# Side-chain swaps in a minibinder against a MaoC-like domain-containing protein

A binder that lies across an exposed β-sheet must cover its hydrophobic patches while finding partners for the charged and polar groups around them. On this MaoC-like domain-containing protein from unclassified Betaproteobacteria, the strands and nearby loops presented acidic, basic and nonpolar side chains close together. All structures and binding outcomes described here were computed, and none was measured.

Target sequence: MRHGKSVAESAPRYAEDYQPGEVFDLGFYDMTREEILEFATRWDPQPFHIDDEAARSTRYGGIIASGWHTGLVMLKLMMRGFICAQTSIGSPGQDEMRFLKPVRPGDRLHGRVEVNGVRLSRSQPDMGFVSNTATLTNQKGELVFRMKSTSIFRTRPGMQGV

Starting binder, 74 residues: ESEYTKGMTRKQLAFALDYLEVRADKLIRDLRQYTAEYERTGSEETREDIERTAALLAEVLGLMAQVITAQAAQ

Backbone model:
Amino acid sequence: MRHGKSVAESAPRYAEDYQPGEVFDLGFYDMTREEILEFATRWDPQPFHIDDEAARSTRYGGIIASGWHTGLVMLKLMMRGFICAQTSIGSPGQDEMRFLKPVRPGDRLHGRVEVNGVRLSRSQPDMGFVSNTATLTNQKGELVFRMKSTSIFRTRPGMQGV
Amino acid sequence: ESEYTKGMTRKQLAFALDYLEVRADKLIRDLRQYTAEYERTGSEETREDIERTAALLAEVLGLMAQVITAQAAQ
């Protein structure tokens, strides 16, 4: 099944189509209490993620989301515009993943990706690397999450794009 | 043969080098940006970012040398 339709049918976005300095505004994600508890109960059941009494007694003063859950929210937002499902080959990893401030029930997170660089593979001419910095800020304008990673996309068939 | 490159095929070594070069390029760019920011602000957070970025760049350059050595052995 093709990725869901928008008003404009998007062309595939190849590695050459990313530009250093390009910014993707990926919109907002609401972190609900229900979601926080569901994720943490399954994946990260530390007391301050799942139990109000325990969380109230910590320096957090209440329930906070798992950092890993926040990271998956970033990835979900990246799928809205930065990651092209048609051309993505995945990622070999990240150089940085930072949980900078607590994320709380009811927080509204704004996602952003900035392209840091684009480099076509010399050894595998059908792929290119896009280094990027992904961030989430909360409704108070505070930076809560930062990830620095490399995404790999196919290059445009039969052409040098850069 | 270094532990990092142990068992890598020719294709895996070439991919590793491509990726390490991308990482190095980004770390150099980050270091320039953090240095400029530190000159403006004197921020302790920015100083820490400089130190971490520089250390990671040194590691990446070392890994690149190991990959090049392994490629030459093939």

The binder met the site mainly through helix 1, with a smaller contribution from helix 2. Each mutant was made from, and compared with, the best design at that point, called the parent.

## Helix 1 against the target strands

Predicted affinity following K26R increased greatly over the starting design. The binder's Lys26, on helix 1, had hydrogen-bonded to target Asn116 and Thr133 but lay near the like charge of target Lys148. Arg26 kept the Asn116 bond, formed a salt bridge with target Asp95 and hydrogen-bonded to the backbone of target Asn132 and Ser149. Its broad guanidinium group, which donates hydrogen bonds in several directions, probably linked these strands in a way that lysine could not. This mutant became the parent.

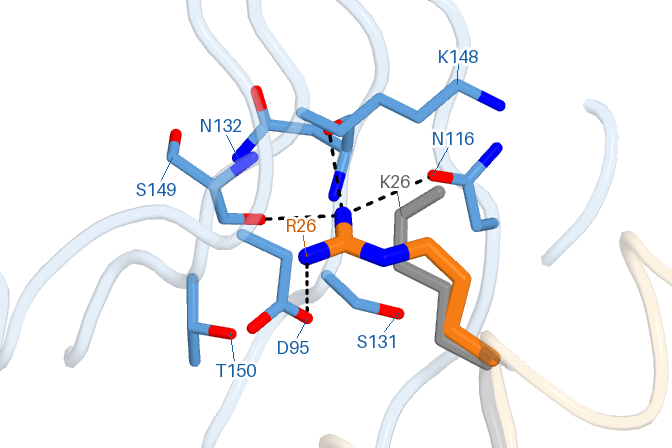
K26R, with the old side chain in gray, the new one in orange, and target residues including Asp95, Asn116, Asn132 and Ser149 in blue. The close-ups each come from a single predicted structure, whose polar contacts are dashed; the discussion ignores those that don't recur across predictions.

The modeled complex suggested that R26H+Y34W loosened binding severely. In the parent, binder Arg26 held its polar network and binder Tyr34, further along helix 1, hydrogen-bonded to target Lys148. The mutant could not be placed reliably on the target, so its contacts were unknown. Loss of the arginine was a plausible cause, although the bulkier tryptophan may have contributed.

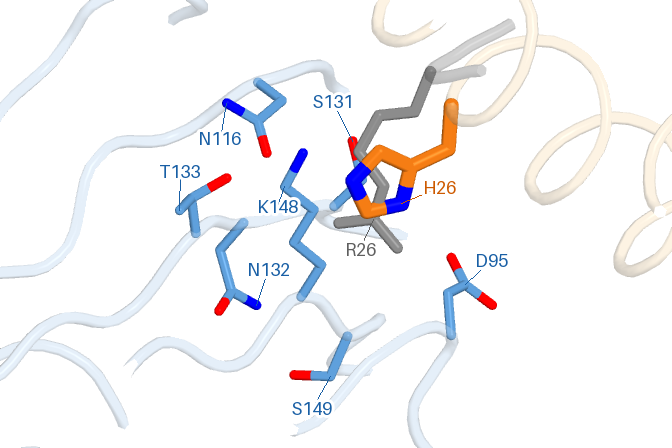
R26H with target Asp95, Asn116, Ser131 and Lys148.

With Y34K+D49E, the complex was predicted to be far less stable. Binder Lys34 put a positive charge near target Lys148, where tyrosine had offered a hydrogen bond. On helix 2, binder Asp49 had formed a salt bridge with target Arg146, whereas the longer Glu49 found no lasting partner. Either change could have weakened the fit to these basic residues.

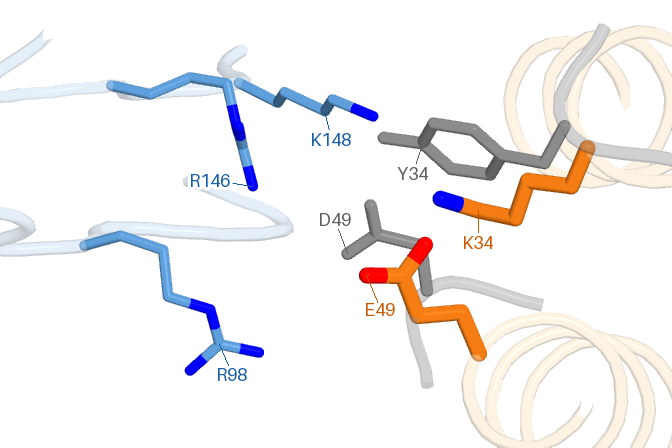
Y34K+D49E with target Arg98, Arg146 and Lys148.

## The serine-bearing loop and the charged residues of the sheet

Judged against the parent, A14D conferred essentially no change in predicted binding. Binder Ala14, on helix 1, had only grazed Ser123 in a target loop, and Asp14 rested against it. Binder Tyr19 also gained a hydrogen bond to the backbone of target Gly93. These additions brought no evident benefit, and the swap was not kept.

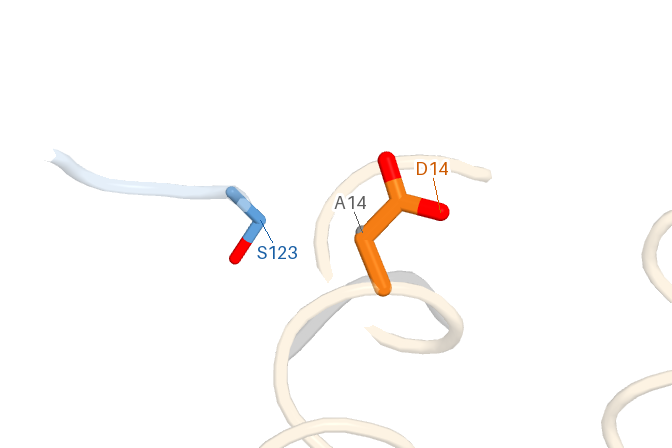
A14D beside target Ser123.

Binding was modeled for R29L+D49W, which hurt it badly. In the parent, Arg29 on binder helix 1 paired with target Glu114 and lay against target Asn116, whereas Leu29 scarcely reached Asn116. Binder Trp49 gave up the salt bridge to target Arg146 for glancing contact with target Glu96, Arg98 and Arg146. Hydrophobic groups seemed poor substitutes for these ion pairs, although neither swap was tested alone.

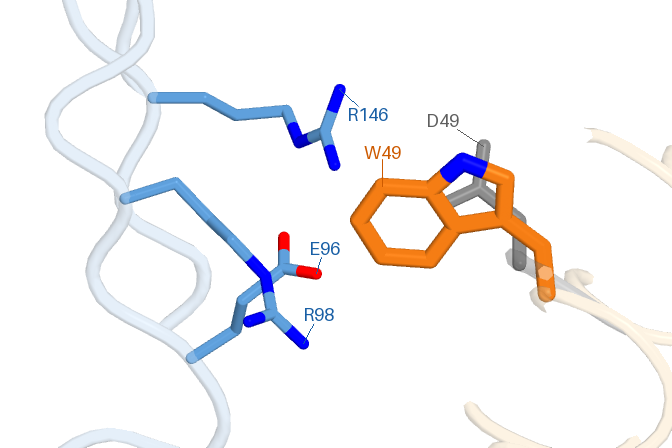
D49W with target Glu96, Arg98 and Arg146.

Computed affinity following R23Y+R26T fell far below that of the parent. Binder Arg23 and Arg26, about a helical turn apart, had both formed salt bridges with target Asp95, which neither tyrosine nor threonine can do. No trustworthy binding arrangement emerged, so the loss of charge pairing remained an inferred explanation.

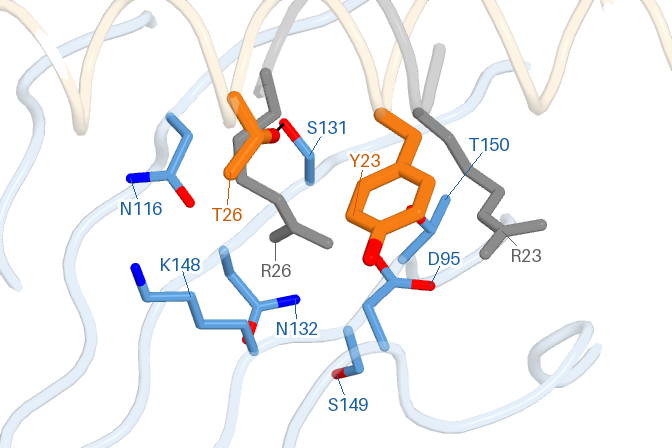
R23Y+R26T with target Asp95, Asn116, Lys148 and Ser149.

Modeling suggested that D18E+D30N, both on helix 1, loosened binding. Binder Glu18 kept the aspartate's hydrogen bonds to target Ser121 and Ser123 and also reached the backbone of target Arg122 and Ser123. Binder Asn30, however, made only a hydrogen bond to target Lys148 where Asp30 had made a salt bridge, and binder Arg29 lost its pairing with target Glu114. The lost ion pairs may have outweighed the added loop contacts. The K26R design remained the parent.

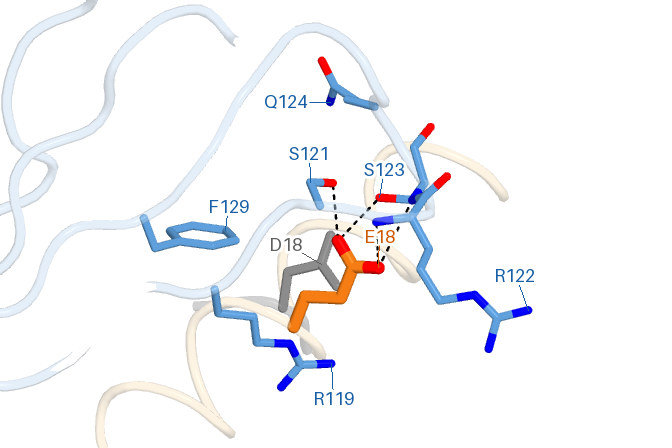
D18E with target Arg119, Ser121, Arg122, Ser123 and Phe129.

## Helix 2 and the margin of the site

With T46V, the complex was expected to be about as stable as before. Neither threonine nor the similarly sized valine made persistent contact with the target from this helix 2 position. Binder Phe15 lost contact with target Met127 at no apparent cost, and the swap was not carried forward.

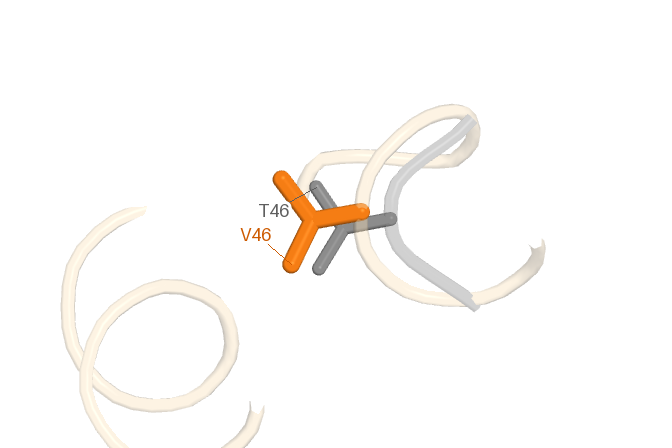
T46V, with no target residue close enough to be drawn.

Relative to the parent, K6E+R52S conferred no appreciable change in computed binding. Position 6, in a binder loop, did not engage the target with either charge. On helix 2, binder Ser52 hydrogen-bonded to target Arg98, where Arg52 had presented a like charge. The exchange looked favorable, and the contacts did not explain the lack of a gain. The parent was retained.

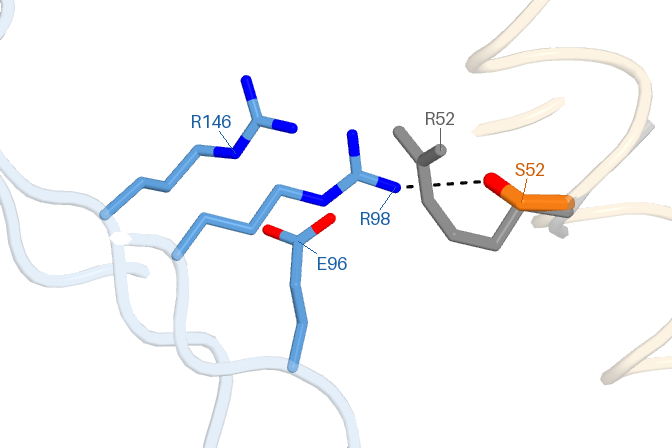
R52S with target Glu96, Arg98 and Arg146.

## Polar networks on the strands and loop

Predicted binding was evaluated for R26Q+Q66D, which hurt it greatly. Binder Gln26 still hydrogen-bonded to target Asn116 and the Asn132 backbone, but lost the salt bridge to target Asp95 and the bond to the Ser149 backbone. Binder Asp49 also lost its pairing with target Arg146. Position 66 on helix 2 had no regular target partner before or after, so the contacts pointed toward position 26 without isolating it.

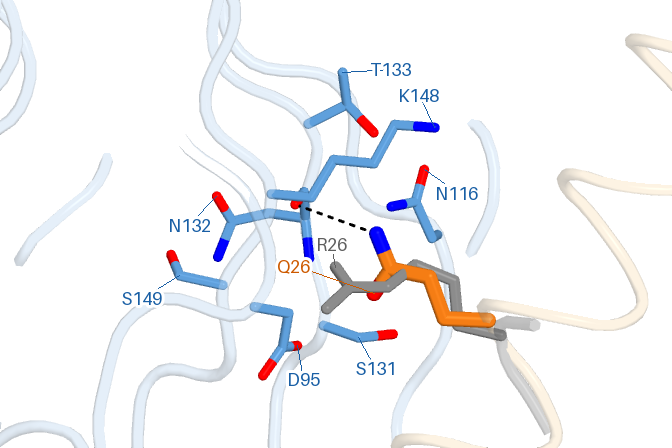
R26Q with target Asp95, Asn116, Asn132 and Ser149.

Modeled affinity following D18H dropped sharply from that of the parent. Binder Asp18 had hydrogen-bonded to target Ser121 and Ser123 while resting against target Phe129. The mutant's placement was too uncertain for its contacts to be read. A bulkier, largely neutral ring presumably could not replace a carboxylate as the acceptor for this loop.

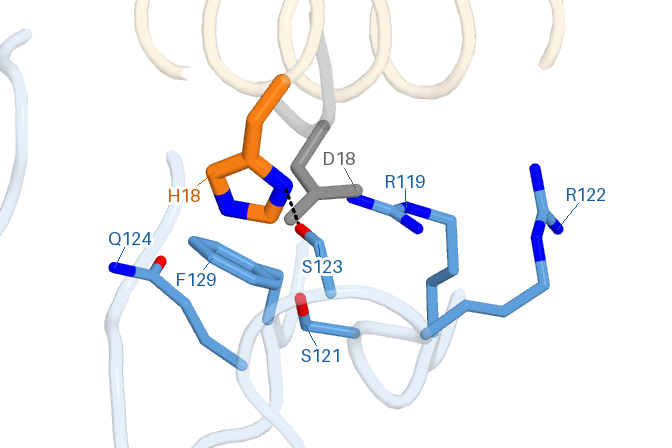
D18H with target Ser121, Ser123 and Phe129.

The modeled complex indicated that R26Q alone loosened binding greatly. Binder Gln26 hydrogen-bonded to target Asn116 and Ser131 but lacked the arginine's salt bridge to target Asp95 and its bonds to the target backbone. This swap was therefore sufficient for a large predicted loss without Q66D. Polarity alone apparently did not replace the reach and charge of arginine.

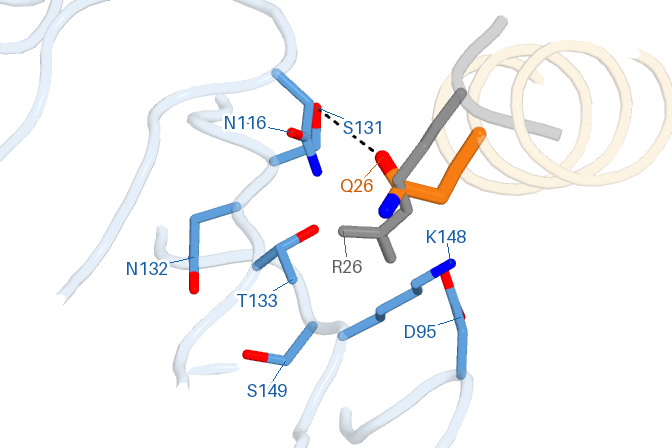
R26Q with target Asp95, Asn116, Ser131 and Lys148.

Once the binder acquired R26H+R52D, the complex was predicted to be much less stable. Binder His26 kept a hydrogen bond to target Asn116 and contact with target Ser131 and Lys148, but lost the Asp95 salt bridge and the backbone bonds. Binder Asp52 turned a like-charge encounter with target Arg98 into a salt bridge. Any benefit from that pair seemed too small to offset the loss of Arg26, and the K26R design stayed the parent.

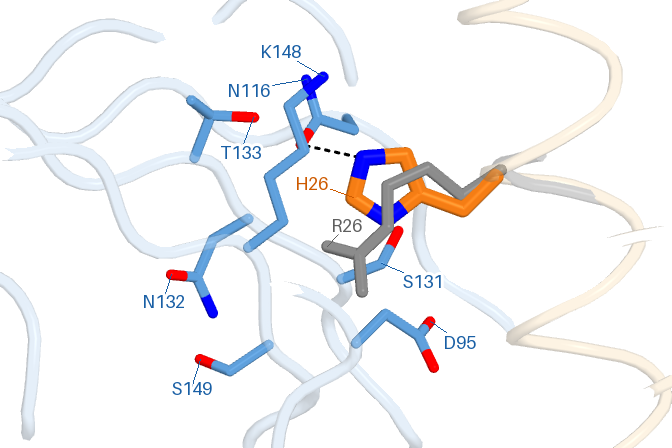
R26H with target Asp95, Asn116, Ser131 and Lys148.

Judged against the parent, D18E+Q71R conferred improved predicted binding. Longer than aspartate by a methylene group, binder Glu18 kept the serine hydrogen bonds, added bonds to the backbone of target Arg122 and Ser123, and lay against target Arg119. Binder Phe15 gained contact with target Gln124. Position 71 on helix 2 held no lasting target contact as either residue, making Glu18 the likelier, though unproven, source of the gain. The contrast with D18E+D30N also suggested that D30N had been costly. This mutant became the parent.

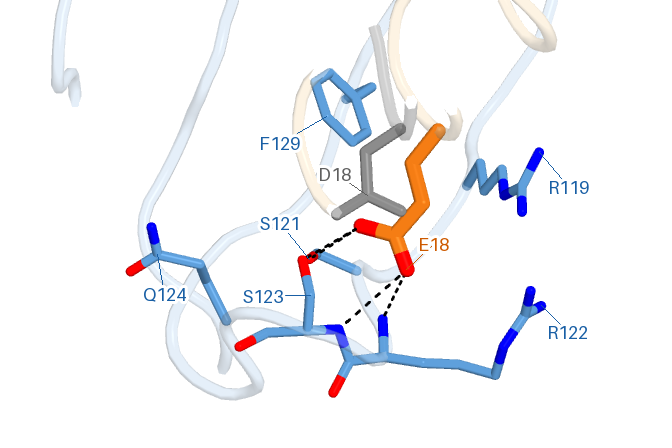
D18E with target Arg119, Ser121, Arg122, Ser123 and Gln124.

Binding was computed for E18D+A65K, which hurt it relative to the new parent. Binder Asp18 retained the serine hydrogen bonds but no longer reached the backbone of target Arg122 or leaned on target Arg119. Binder Phe15 lost contact with target Gln124 and Met127, while position 65 on helix 2 stayed out of the interface. Although binder Glu21 and Asp25 gained salt bridges, the result was consistent with a preference for the longer acid at position 18.

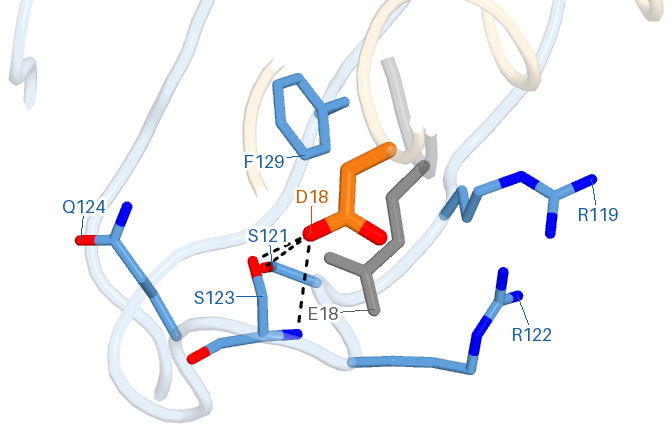
E18D with target Arg119, Ser121, Arg122 and Ser123.

Expected affinity following R23H decreased steeply from that of the parent. Binder Arg23 had lain against target Asp95 and formed a salt bridge with it. No dependable complex was obtained for the mutant. Histidine, shorter and mostly uncharged, probably could not maintain that pairing, and the presence of binder Arg26 did not compensate.

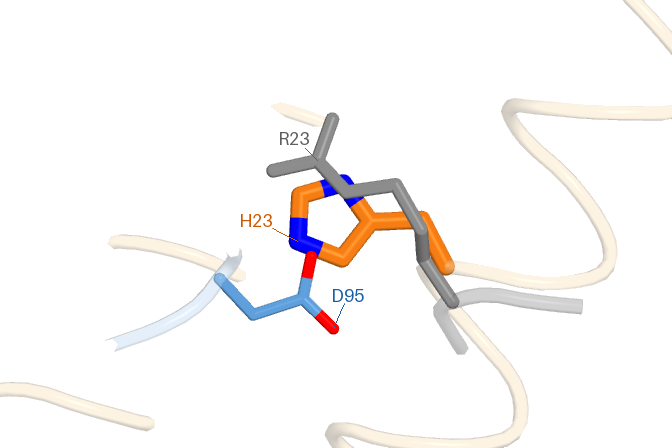
R23H beside target Asp95.

## The hydrophobic patch and its surroundings

The model suggested that K11R+E18T loosened binding markedly. At position 11 on helix 1, lysine had brushed target Ser123 and arginine merely brushed target Gln124. Binder Thr18 kept a hydrogen bond to target Ser121 and contact with target Phe129, but lost the bonds to target Ser123 and the loop backbone. Binder Asp49 also parted from target Arg146. The short, neutral threonine was the more likely cause, although it was not tested alone.

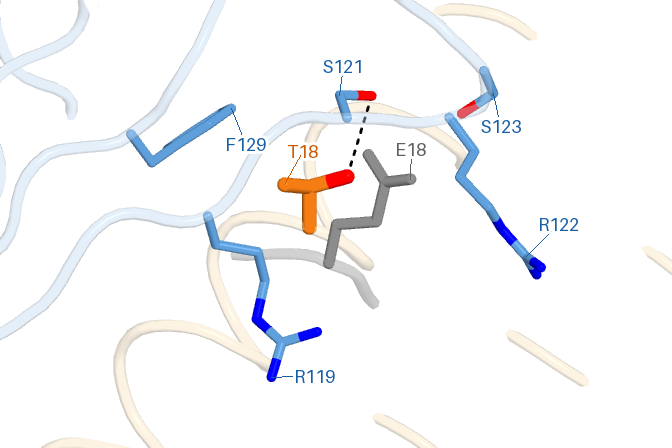
E18T with target Ser121, Arg122, Ser123 and Phe129.

With F15H+R52Q, the computed complex was far less stable. Phe15, on binder helix 1, had nestled among target Ser121, Gln124, Met127, Phe129 and Ile152. His15 hydrogen-bonded to Gln124 and still met Phe129, but lost Ser121, Met127 and Ile152. Binder Gln52 only skimmed target Arg98 and gave up the salt bridge that Arg52 made with target Glu96 in this parent. Because an earlier mutant had tolerated serine at position 52, poorer hydrophobic packing at position 15 seemed the better explanation.

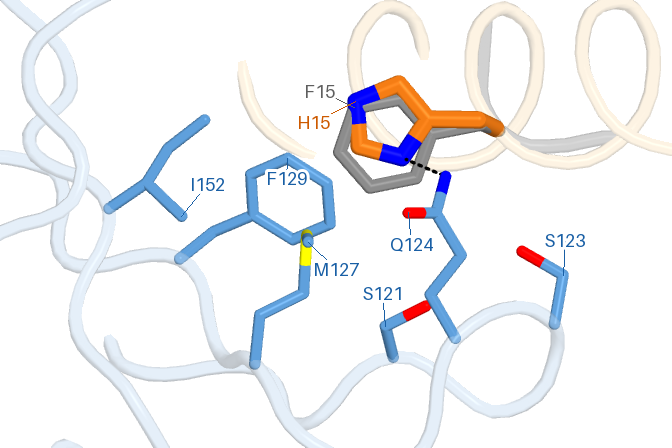
F15H with target Gln124, Met127, Phe129 and Ile152.

Compared with the parent, L27A+A72L conferred improved binding in the prediction. Neither binder position, 27 on helix 1 or 72 on helix 2, made sustained contact with the target before or after, so the contacts did not explain the gain. An effect on the binder's own helix packing was possible. Both swaps were kept.

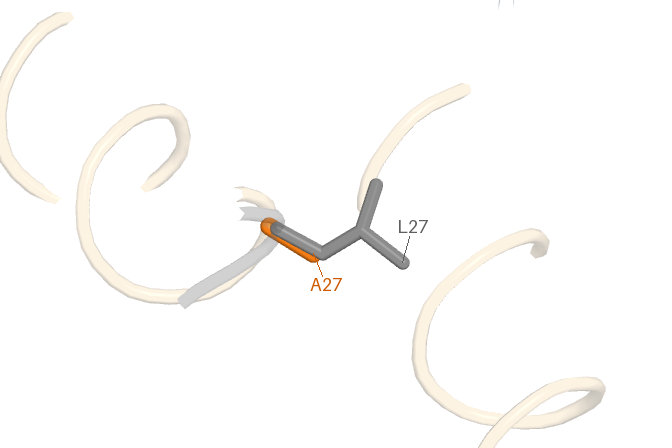
L27A, with no target residue near enough to be drawn.

## The assembled interface

The best design carried D18E+K26R+L27A+Q71R+A72L. It was predicted to bind far better than the starting design, and its interface was modeled with confidence.

Final binder: ESEYTKGMTRKQLAFALEYLEVRADRAIRDLRQYTAEYERTGSEETREDIERTAALLAEVLGLMAQVITARLAQ

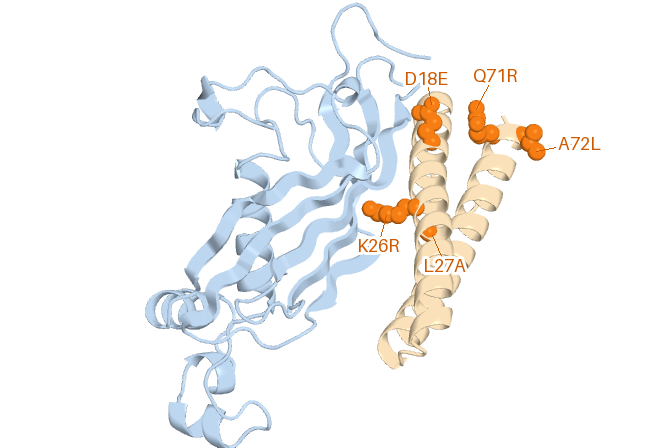
The whole final complex, with the target in pale blue, the binder in pale orange and the side chains that differ from the start as orange spheres.

The predictions favored a binder whose first helix carried most of the interface. Position 26 called for arginine, which paired with target Asp95 and bonded to the strand backbones, supported by an arginine at position 23 that met the same aspartate. Position 18 called for a carboxylate, apparently best as glutamate, to engage the target loop from Ser121 to Ser123. Phenylalanine at position 15 appeared well suited to target Met127, Phe129 and Ile152. Binder Tyr19 and Val22 extended that packing but were never varied. Evidence from paired swaps also supported keeping binder Asp30 and Asp49 opposite target Lys148 and Arg146, respectively.

The predictions disfavored lysine or shorter neutral residues at binder position 26 and histidine at 18 or 23. Less directly, they argued against threonine at 18, a polar ring at 15, a positive charge at 34, and hydrophobic replacements at 29 and 49. New polar or ionic contacts at the margin, from positions 14 and 52, came with no predicted gain, so the priority was to preserve the arginine network, the loop-binding carboxylate and the aromatic packing.